# Reading a minibinder's interface with a DUF3467 protein

The target is a DUF3467 domain-containing protein from Bacillaceae: MDTVPFNVYCNSIDIMMGLHDIILNLQKQSPTENIYLGQVTMSPQHAKQFAYLLLEHVKKYEEIFGEIPSPPSEEKMRELSEQGIIGVKSGE

The starting design is an 82-residue minibinder: PSLAERFFDVVLEVLREKGYREVEVVLILAEAIGYLEFRIVTVDPRDPGILNFYFGTFVFAPSQPEEVVLRRFRVKMERLLQ

Predicted structure:
Amino acid sequence: MDTVPFNVYCNSIDIMMGLHDIILNLQKQSPTENIYLGQVTMSPQHAKQFAYLLLEHVKKYEEIFGEIPSPPSEEKMRELSEQGIIGVKSGE
Amino acid sequence: PSLAERFFDVVLEVLREKGYREVEVVLILAEAIGYLEFRIVTVDPRDPGILNFYFGTFVFAPSQPEEVVLRRFRVKMERLLQ
Repeated sequence: MDTVPFNVYCNSIDIMMGLHDIILNLQKQSPTENIYLGQVTMSPQHAKQFAYLLLEHVKKYEEIFGEIPSPPSEEKMRELSEQGIIGVKSGE
Repeated sequence: PSLAERFFDVVLEVLREKGYREVEVVLILAEAIGYLEFRIVTVDPRDPGILNFYFGTFVFAPSQPEEVVLRRFRVKMERLLQ
């Protein structure tokens, strides 16, 4: 839209959490490339409110237009991850 | 070294190059479908009483050469951990 600072298609978000802020790193990700789109920084209080607001609107969407297919379950993700190595490193 | 170990090494190399002290690095790799999930915890370099948390995913084509995949992942880590 000509009236906004940016308009992007985002399909992947990485999250950074610090004591004073939560940062969303917006990306357009595919099997062959990862395009960085930008960052959105929120206070923890605002991020909490946004999470509830978004969830409420997703619920309304499903009431009107039908259920949105769920992503793979946590059980399915654990099953798939057994094919890889999980590394845990403590600070030194 | 396995692909999972190579992903892990990339994270550690980037953390060391940028001077971070890591507390935890967890990678979950589903190699057959080209999916990696990560959780990285570091000590804030300006305030050692504060931890910073980085959560995300990375997708790749399993048929893509490993060196290309790892190079793409390194670029992502350098941007994320900056």

The binder's third strand pairs with the target strand around I15 and M17, while its second helix reaches target D14, Q27 and the turn at P31. Its first strand meets the target's C-terminal region, around S81 and V88.

All structures and changes in binding here come from computation, not measurement. Each variant makes two mutations in the best binder so far, called the reference.

## The strands and their flanking helices

The first variant combines S2I and F55H. Binder S2 sits in a loop with no lasting target contact, while F55, on the third strand, makes a backbone hydrogen bond with target I15 and rests against M17. Relative to the starting design, the pair is predicted to favor complex formation, and both mutations carry forward. H55 keeps the backbone bond but leaves M17, and I2 finds no steady partner, so the contacts don't explain the gain.

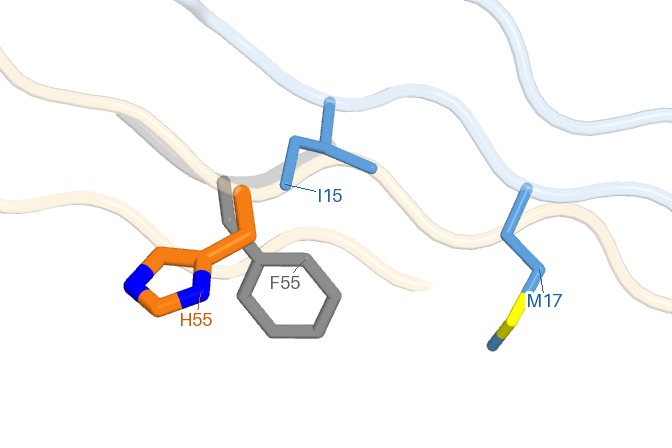
F55H beside target I15 and M17, with the old side chain in gray, the new one in orange and target residues in blue. Dashes in these pictures mark polar contacts in a single prediction; some don't hold up in repeat predictions, and the text doesn't count them.

Next come A4W and K76I. On the binder's first helix, A4 touches target I86; on its second, K76 forms a salt bridge with target D14 and a hydrogen bond to Q27. With these mutations, the modelled binder may well bind less avidly. W4 meets target K89 and I76 meets N34. Isoleucine cannot replace lysine's polar bonds, a plausible cost, although the bulky tryptophan may contribute.

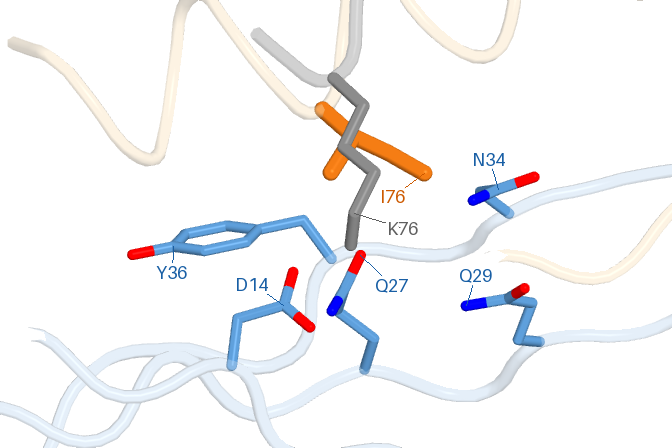
K76I among target D14, Q27, Q29, N34 and Y36.

A4L changes the same alanine beside target I86, and I28R replaces a first-strand residue with no stable contact in the reference. The bottom line is improved predicted binding, and this becomes the reference. L4 lies along target G87, V88 and K89, while R28 forms a salt bridge with E74 and leans on M77 and V88. Binder E5 also gains a salt bridge to target K89. Added packing and charge pairing could both help.

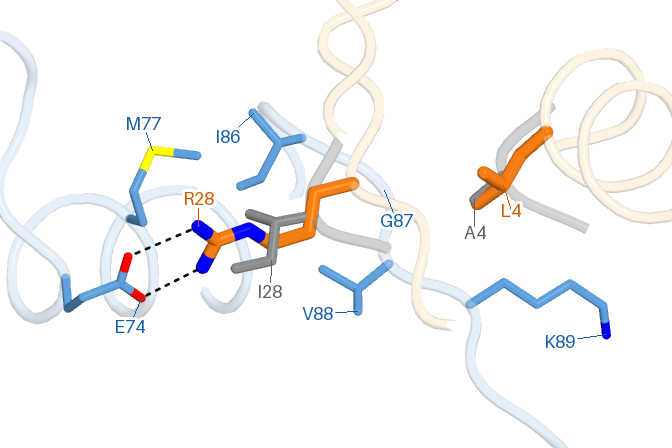
I28R and A4L with target E74, M77 and I86 through K89.

T57I and K76E both alter neighbors of target D14, which hydrogen-bonds to the backbone of third-strand T57 and pairs with the charge of K76. Predicted binding comes out far weaker than for the reference. No reliable bound arrangement emerges, so there are no new contacts to read. Repulsion between E76 and target D14 is a reasonable suspect, but losing the threonine hydroxyl could matter too.

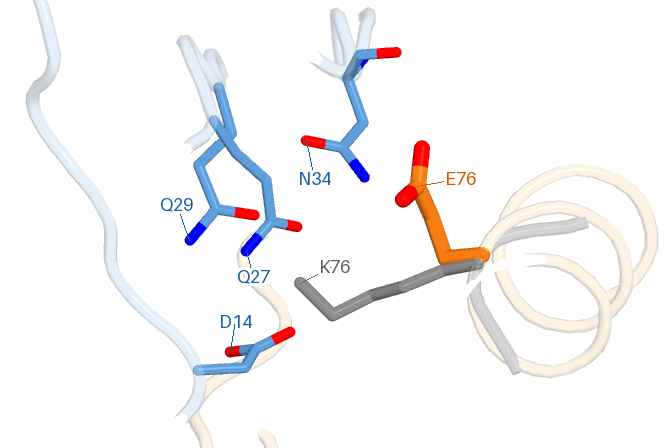
K76E, overlaid on the reference pose, near target D14, Q27, Q29 and N34.

F8E replaces a first-helix ring lying across target K89, S90 and G91, while K76Y replaces the partner of target D14 and Q27. Relative to the reference, the pair seems to strongly disfavor complex formation in the prediction. Y76 hydrogen-bonds to target D14 and Q29 but carries no charge. E8 forms a salt bridge with target K89 as binder E5 loses its own. The new bonds probably fail to repay the lost ring and positive charge.

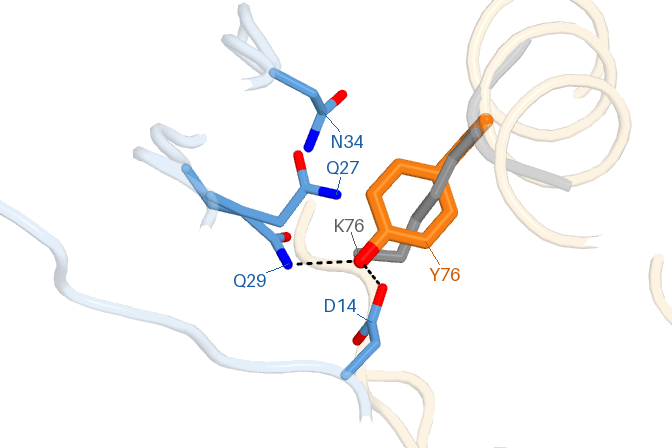
K76Y with target D14, Q27, Q29 and N34.

F8W and F60Y swap one aromatic for another, at the ring over target K89 through G91 and at a third-strand position that grazes target P31. The binder is expected to bind much as before, and the reference stays. Both new rings keep the old contacts, suggesting room for a larger aromatic but little reward for it.

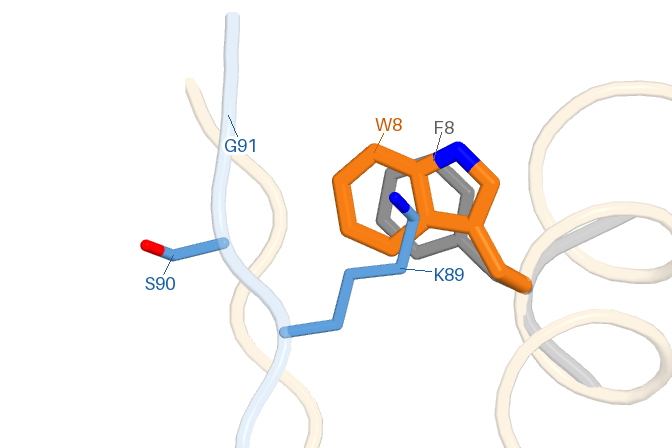
F8W against target K89, S90 and G91.

L29Q alters a first-strand residue whose backbone pairs with target G87, and F60K removes the ring near target P31. The predicted verdict is much poorer binding. Q29 keeps the pairing and K60 still only brushes P31. Elsewhere, binder A61 loses its backbone bond to target P31, and binder E5 its salt bridge. The damage may be indirect, through polar replacements unsettling how the binder holds its strands.

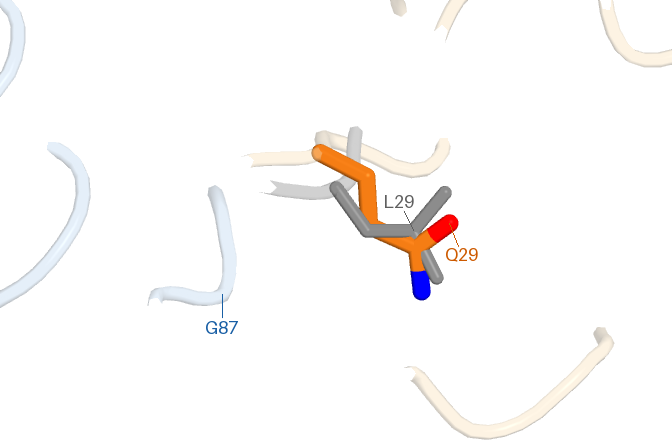
L29Q opposite target G87.

L29S revisits that partner of target G87, alongside A30F, where alanine just reaches target I85 and I86. Computed binding comes out about equal to the reference, so neither is kept. S29 preserves the backbone bond, and F30 settles against both isoleucines without a net benefit. Position 29 can apparently accept a polar residue, at least in this company.

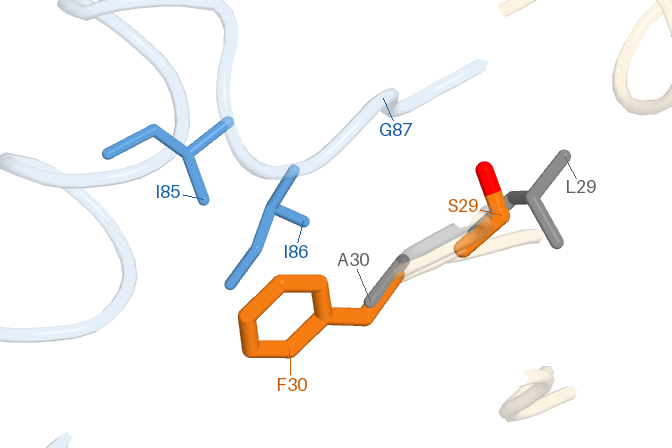
L29S and A30F beside target I85, I86 and G87.

F8E returns with H55E, replacing the ring over target K89 through G91 and the histidine paired with target I15. Relative to the reference, these mutations are predicted to disfavor complex formation. E55 retains its backbone bond, and E8 again takes target K89 from binder E5. Both F8E variants seem to give up aromatic packing merely to move a salt bridge, though neither tests that mutation alone.

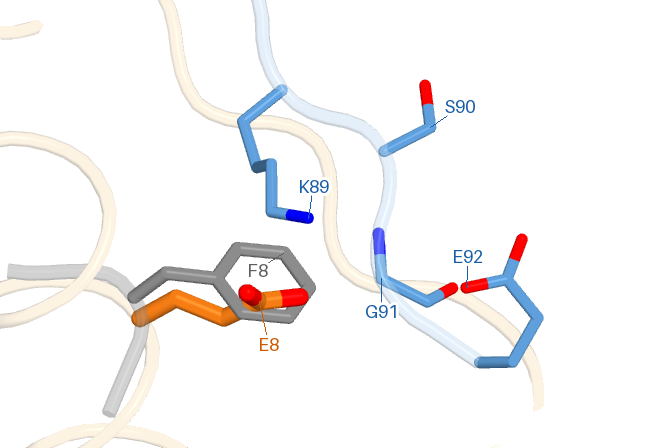
F8E alongside target K89 through E92.

## The loops and the charged contacts

E22V and I50S change two binder loops, where E22 touches target E92 and I50 rests on target L19. The modelled binder may well bind more avidly, and both mutations join the reference. V22 still touches E92, S50 only skims L19, and binder N52 and Q64 gain contacts with target M16 and T32, respectively. Removing an acid beside E92 may relieve repulsion, but its effect cannot be separated from that of I50S.

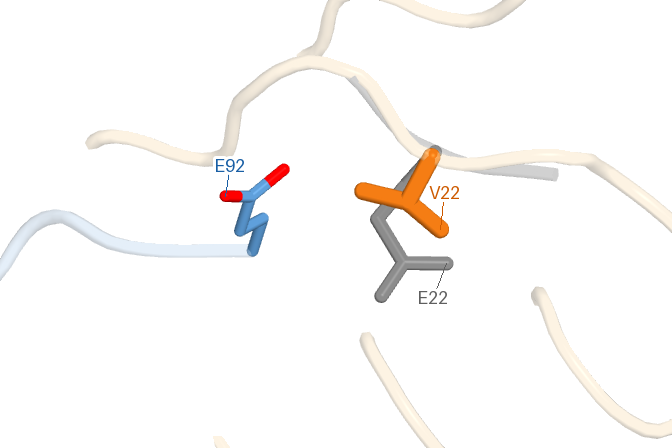
E22V next to target E92.

R28W and K76R replace the binder's salt-bridge partners for target E74 and D14, respectively. The bottom line is poorer predicted binding. W28 contacts target I86 and V88 but gives up E74 and M77. R76 keeps the D14 bridge and adds hydrogen bonds to target S12, Q29 and N34, while binder T57 loses its bonds to D14 and Q29. The lost charge at 28, the rearrangement around 76, or both could be responsible.

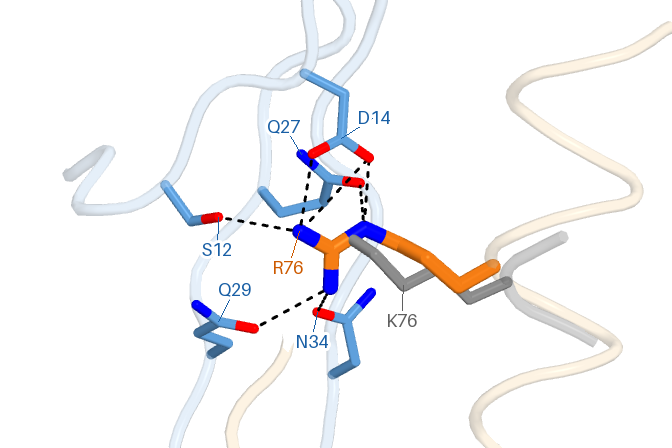
K76R among target S12, D14, Q27, Q29 and N34.

## Side chains along the paired strands

E5D shortens the first-helix acid paired with target K89, and Y54H changes a third-strand ring resting on target M16. Predicted binding comes out weaker than for the reference. Both new residues keep those contacts, but binder N52 loses touch with M16. A smaller, more polar ring may cover the methionine less well.

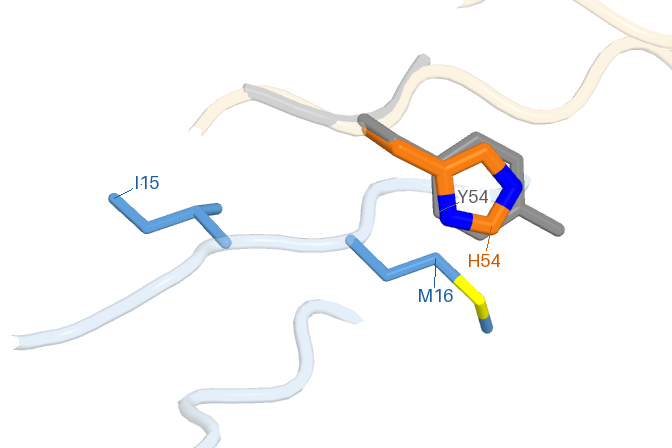
Y54H beside target I15 and M16.

Y54Q removes that same ring from target M16, while F58M changes a third-strand residue at the fringe of target Q29. Relative to the reference, the pair seems to disfavor the modelled complex. Q54 still reaches M16, M58 makes only glancing contacts, and binder N52 again loses M16. The two variants at 54 are consistent with methionine preferring tyrosine's broad face.

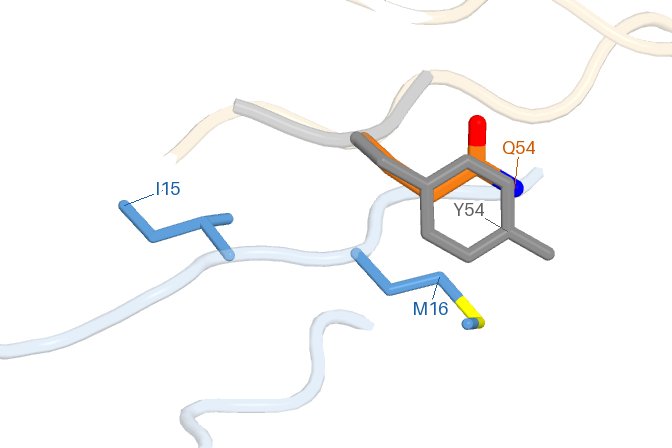
Y54Q beside target I15 and M16.

E5D, at the partner of target K89, now accompanies V26E, at a first-strand valine touching target S90. The binder is expected to bind about as avidly as before, leaving the reference unchanged. D5 keeps the salt bridge and E26 stays against S90. Unless V26E masks a cost, E5D is tolerated, which points toward Y54H as the earlier liability.

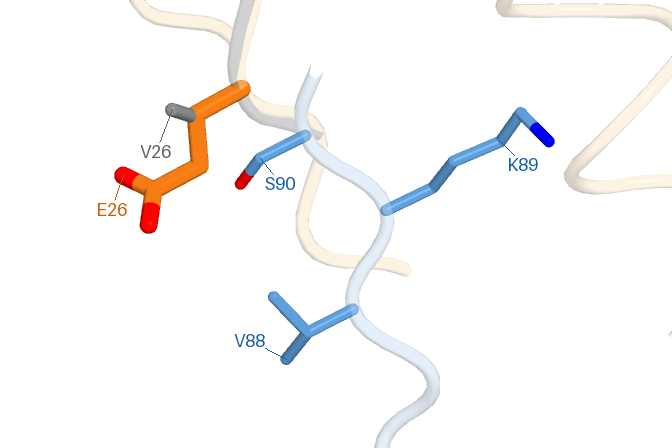
V26E near target V88, K89 and S90.

H55M and A61Y alter strand and loop residues whose backbones bond to target I15 and P31, respectively. The computed verdict is poorer binding. M55 keeps its bond and reaches target M17, while Y61 lies against P31 and T32 without the backbone bond. The binder shifts, moving L4 from target G87 through K89 over to E82 and Q83. A bulky residue at the turn might drive this, though M55 may share the blame.

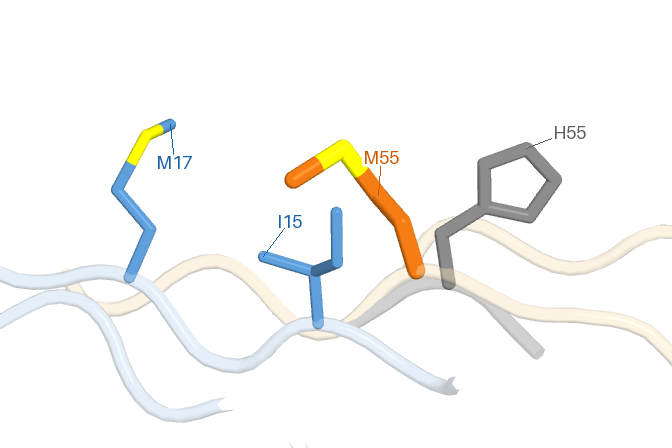
H55M with target I15 and M17.

## The first strand and the second helix

V22H changes the loop residue beside target E92, and R28L replaces the arginine touching target E74, M77 and V88. Predicted binding comes out weaker than for the reference. H22 now contacts target G91, and L28 contacts I86. Target E74 loses its salt bridges to both position 28 and the binder's second-strand R39, a likely cost that leucine's packing cannot cover.

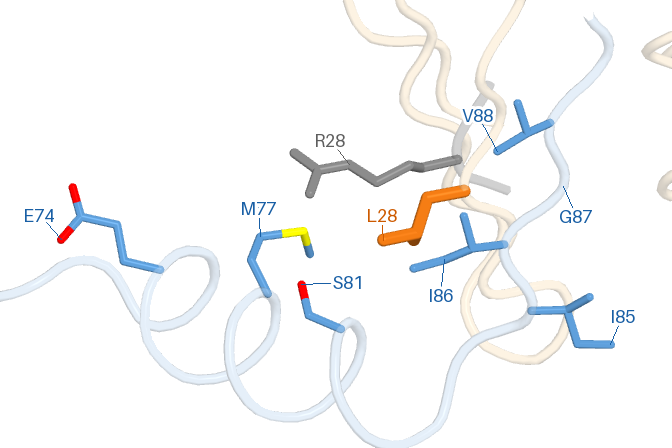
R28L among target E74, M77, S81 and I85 through V88.

R28I puts the starting residue back in place of target E74's partner, while N52L changes a third-strand contact with target M16. Relative to the reference, the pair is predicted to disfavor complex formation. L52 stays on M16 and I28 touches target S81, but E74 again loses both arginines. That recurring loss supports a role for positive charge at 28.

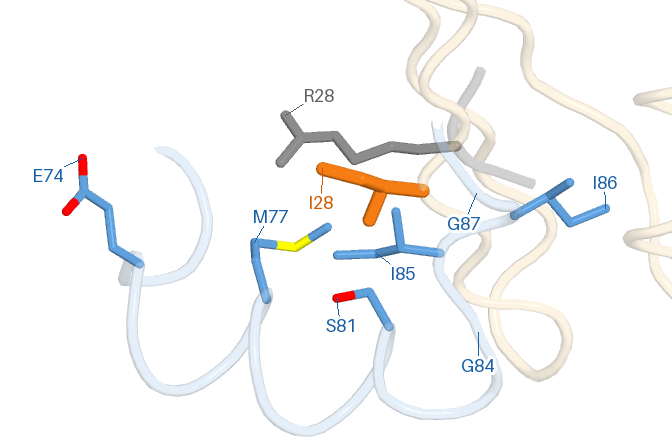
R28I with target E74, M77, S81 and G84 through G87.

L27F alters a first-strand residue whose backbone pairs with target K89, and L80Y enlarges a second-helix residue that scarcely reaches target D14 and N25. The modelled binder may well bind less avidly. F27 keeps the pairing, while Y80 contacts target D14, N25 and Y36 and hydrogen-bonds to Q27. These richer contacts do not explain the decline.

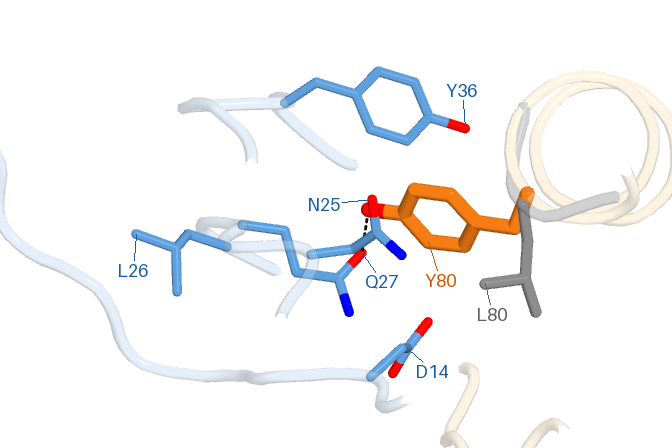
L80Y among target D14, N25, L26, Q27 and Y36.

## What this target wants

The best design carries S2I, A4L, E22V, I28R, I50S and F55H, and its predicted binding is far better than the start's: PILLERFFDVVLEVLREKGYRVVEVVLRLAEAIGYLEFRIVTVDPRDPGSLNFYHGTFVFAPSQPEEVVLRRFRVKMERLLQ

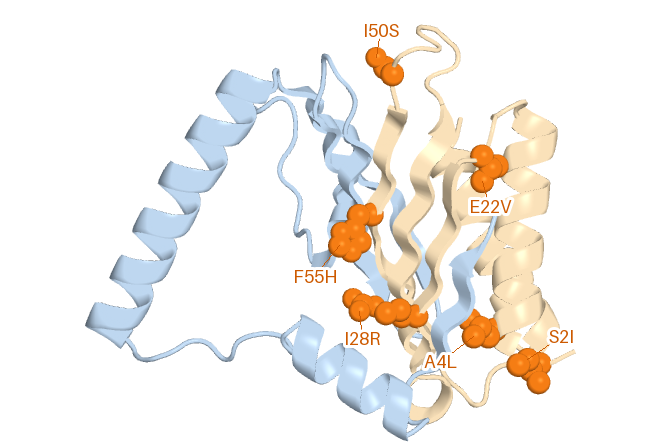
The whole final complex, with the target in pale blue, the binder in pale orange and side chains that differ from the start as orange spheres.

The predictions favor backbone pairing along two stretches of the target. Binder V25, L27 and L29 pair with target G91, K89 and G87, while binder F53 and H55 pair with target M17 and I15. Binder A61 and R72 hold the target's turn around P31.

Around that frame, they favor arginine at binder 28, facing target E74 together with binder R39, and lysine at 76, facing target D14 and Q27. On the first helix, leucine at 4, an acid at 5 and an aromatic at 8 suit the stretch around target K89. Tyrosine at 54 suits target M16, and an uncharged valine at 22 suits target E92.

Because mutations came in pairs, these individual preferences remain inferences. Still, the predictions argue against hydrophobic residues at 28, an acid at 8, smaller polar residues at 54, bulk at 61, and L29Q combined with F60K. Every variant replacing K76 also fares worse, even with arginine. Extra contacts alone are a poor guide, so check which existing bonds a new side chain displaces.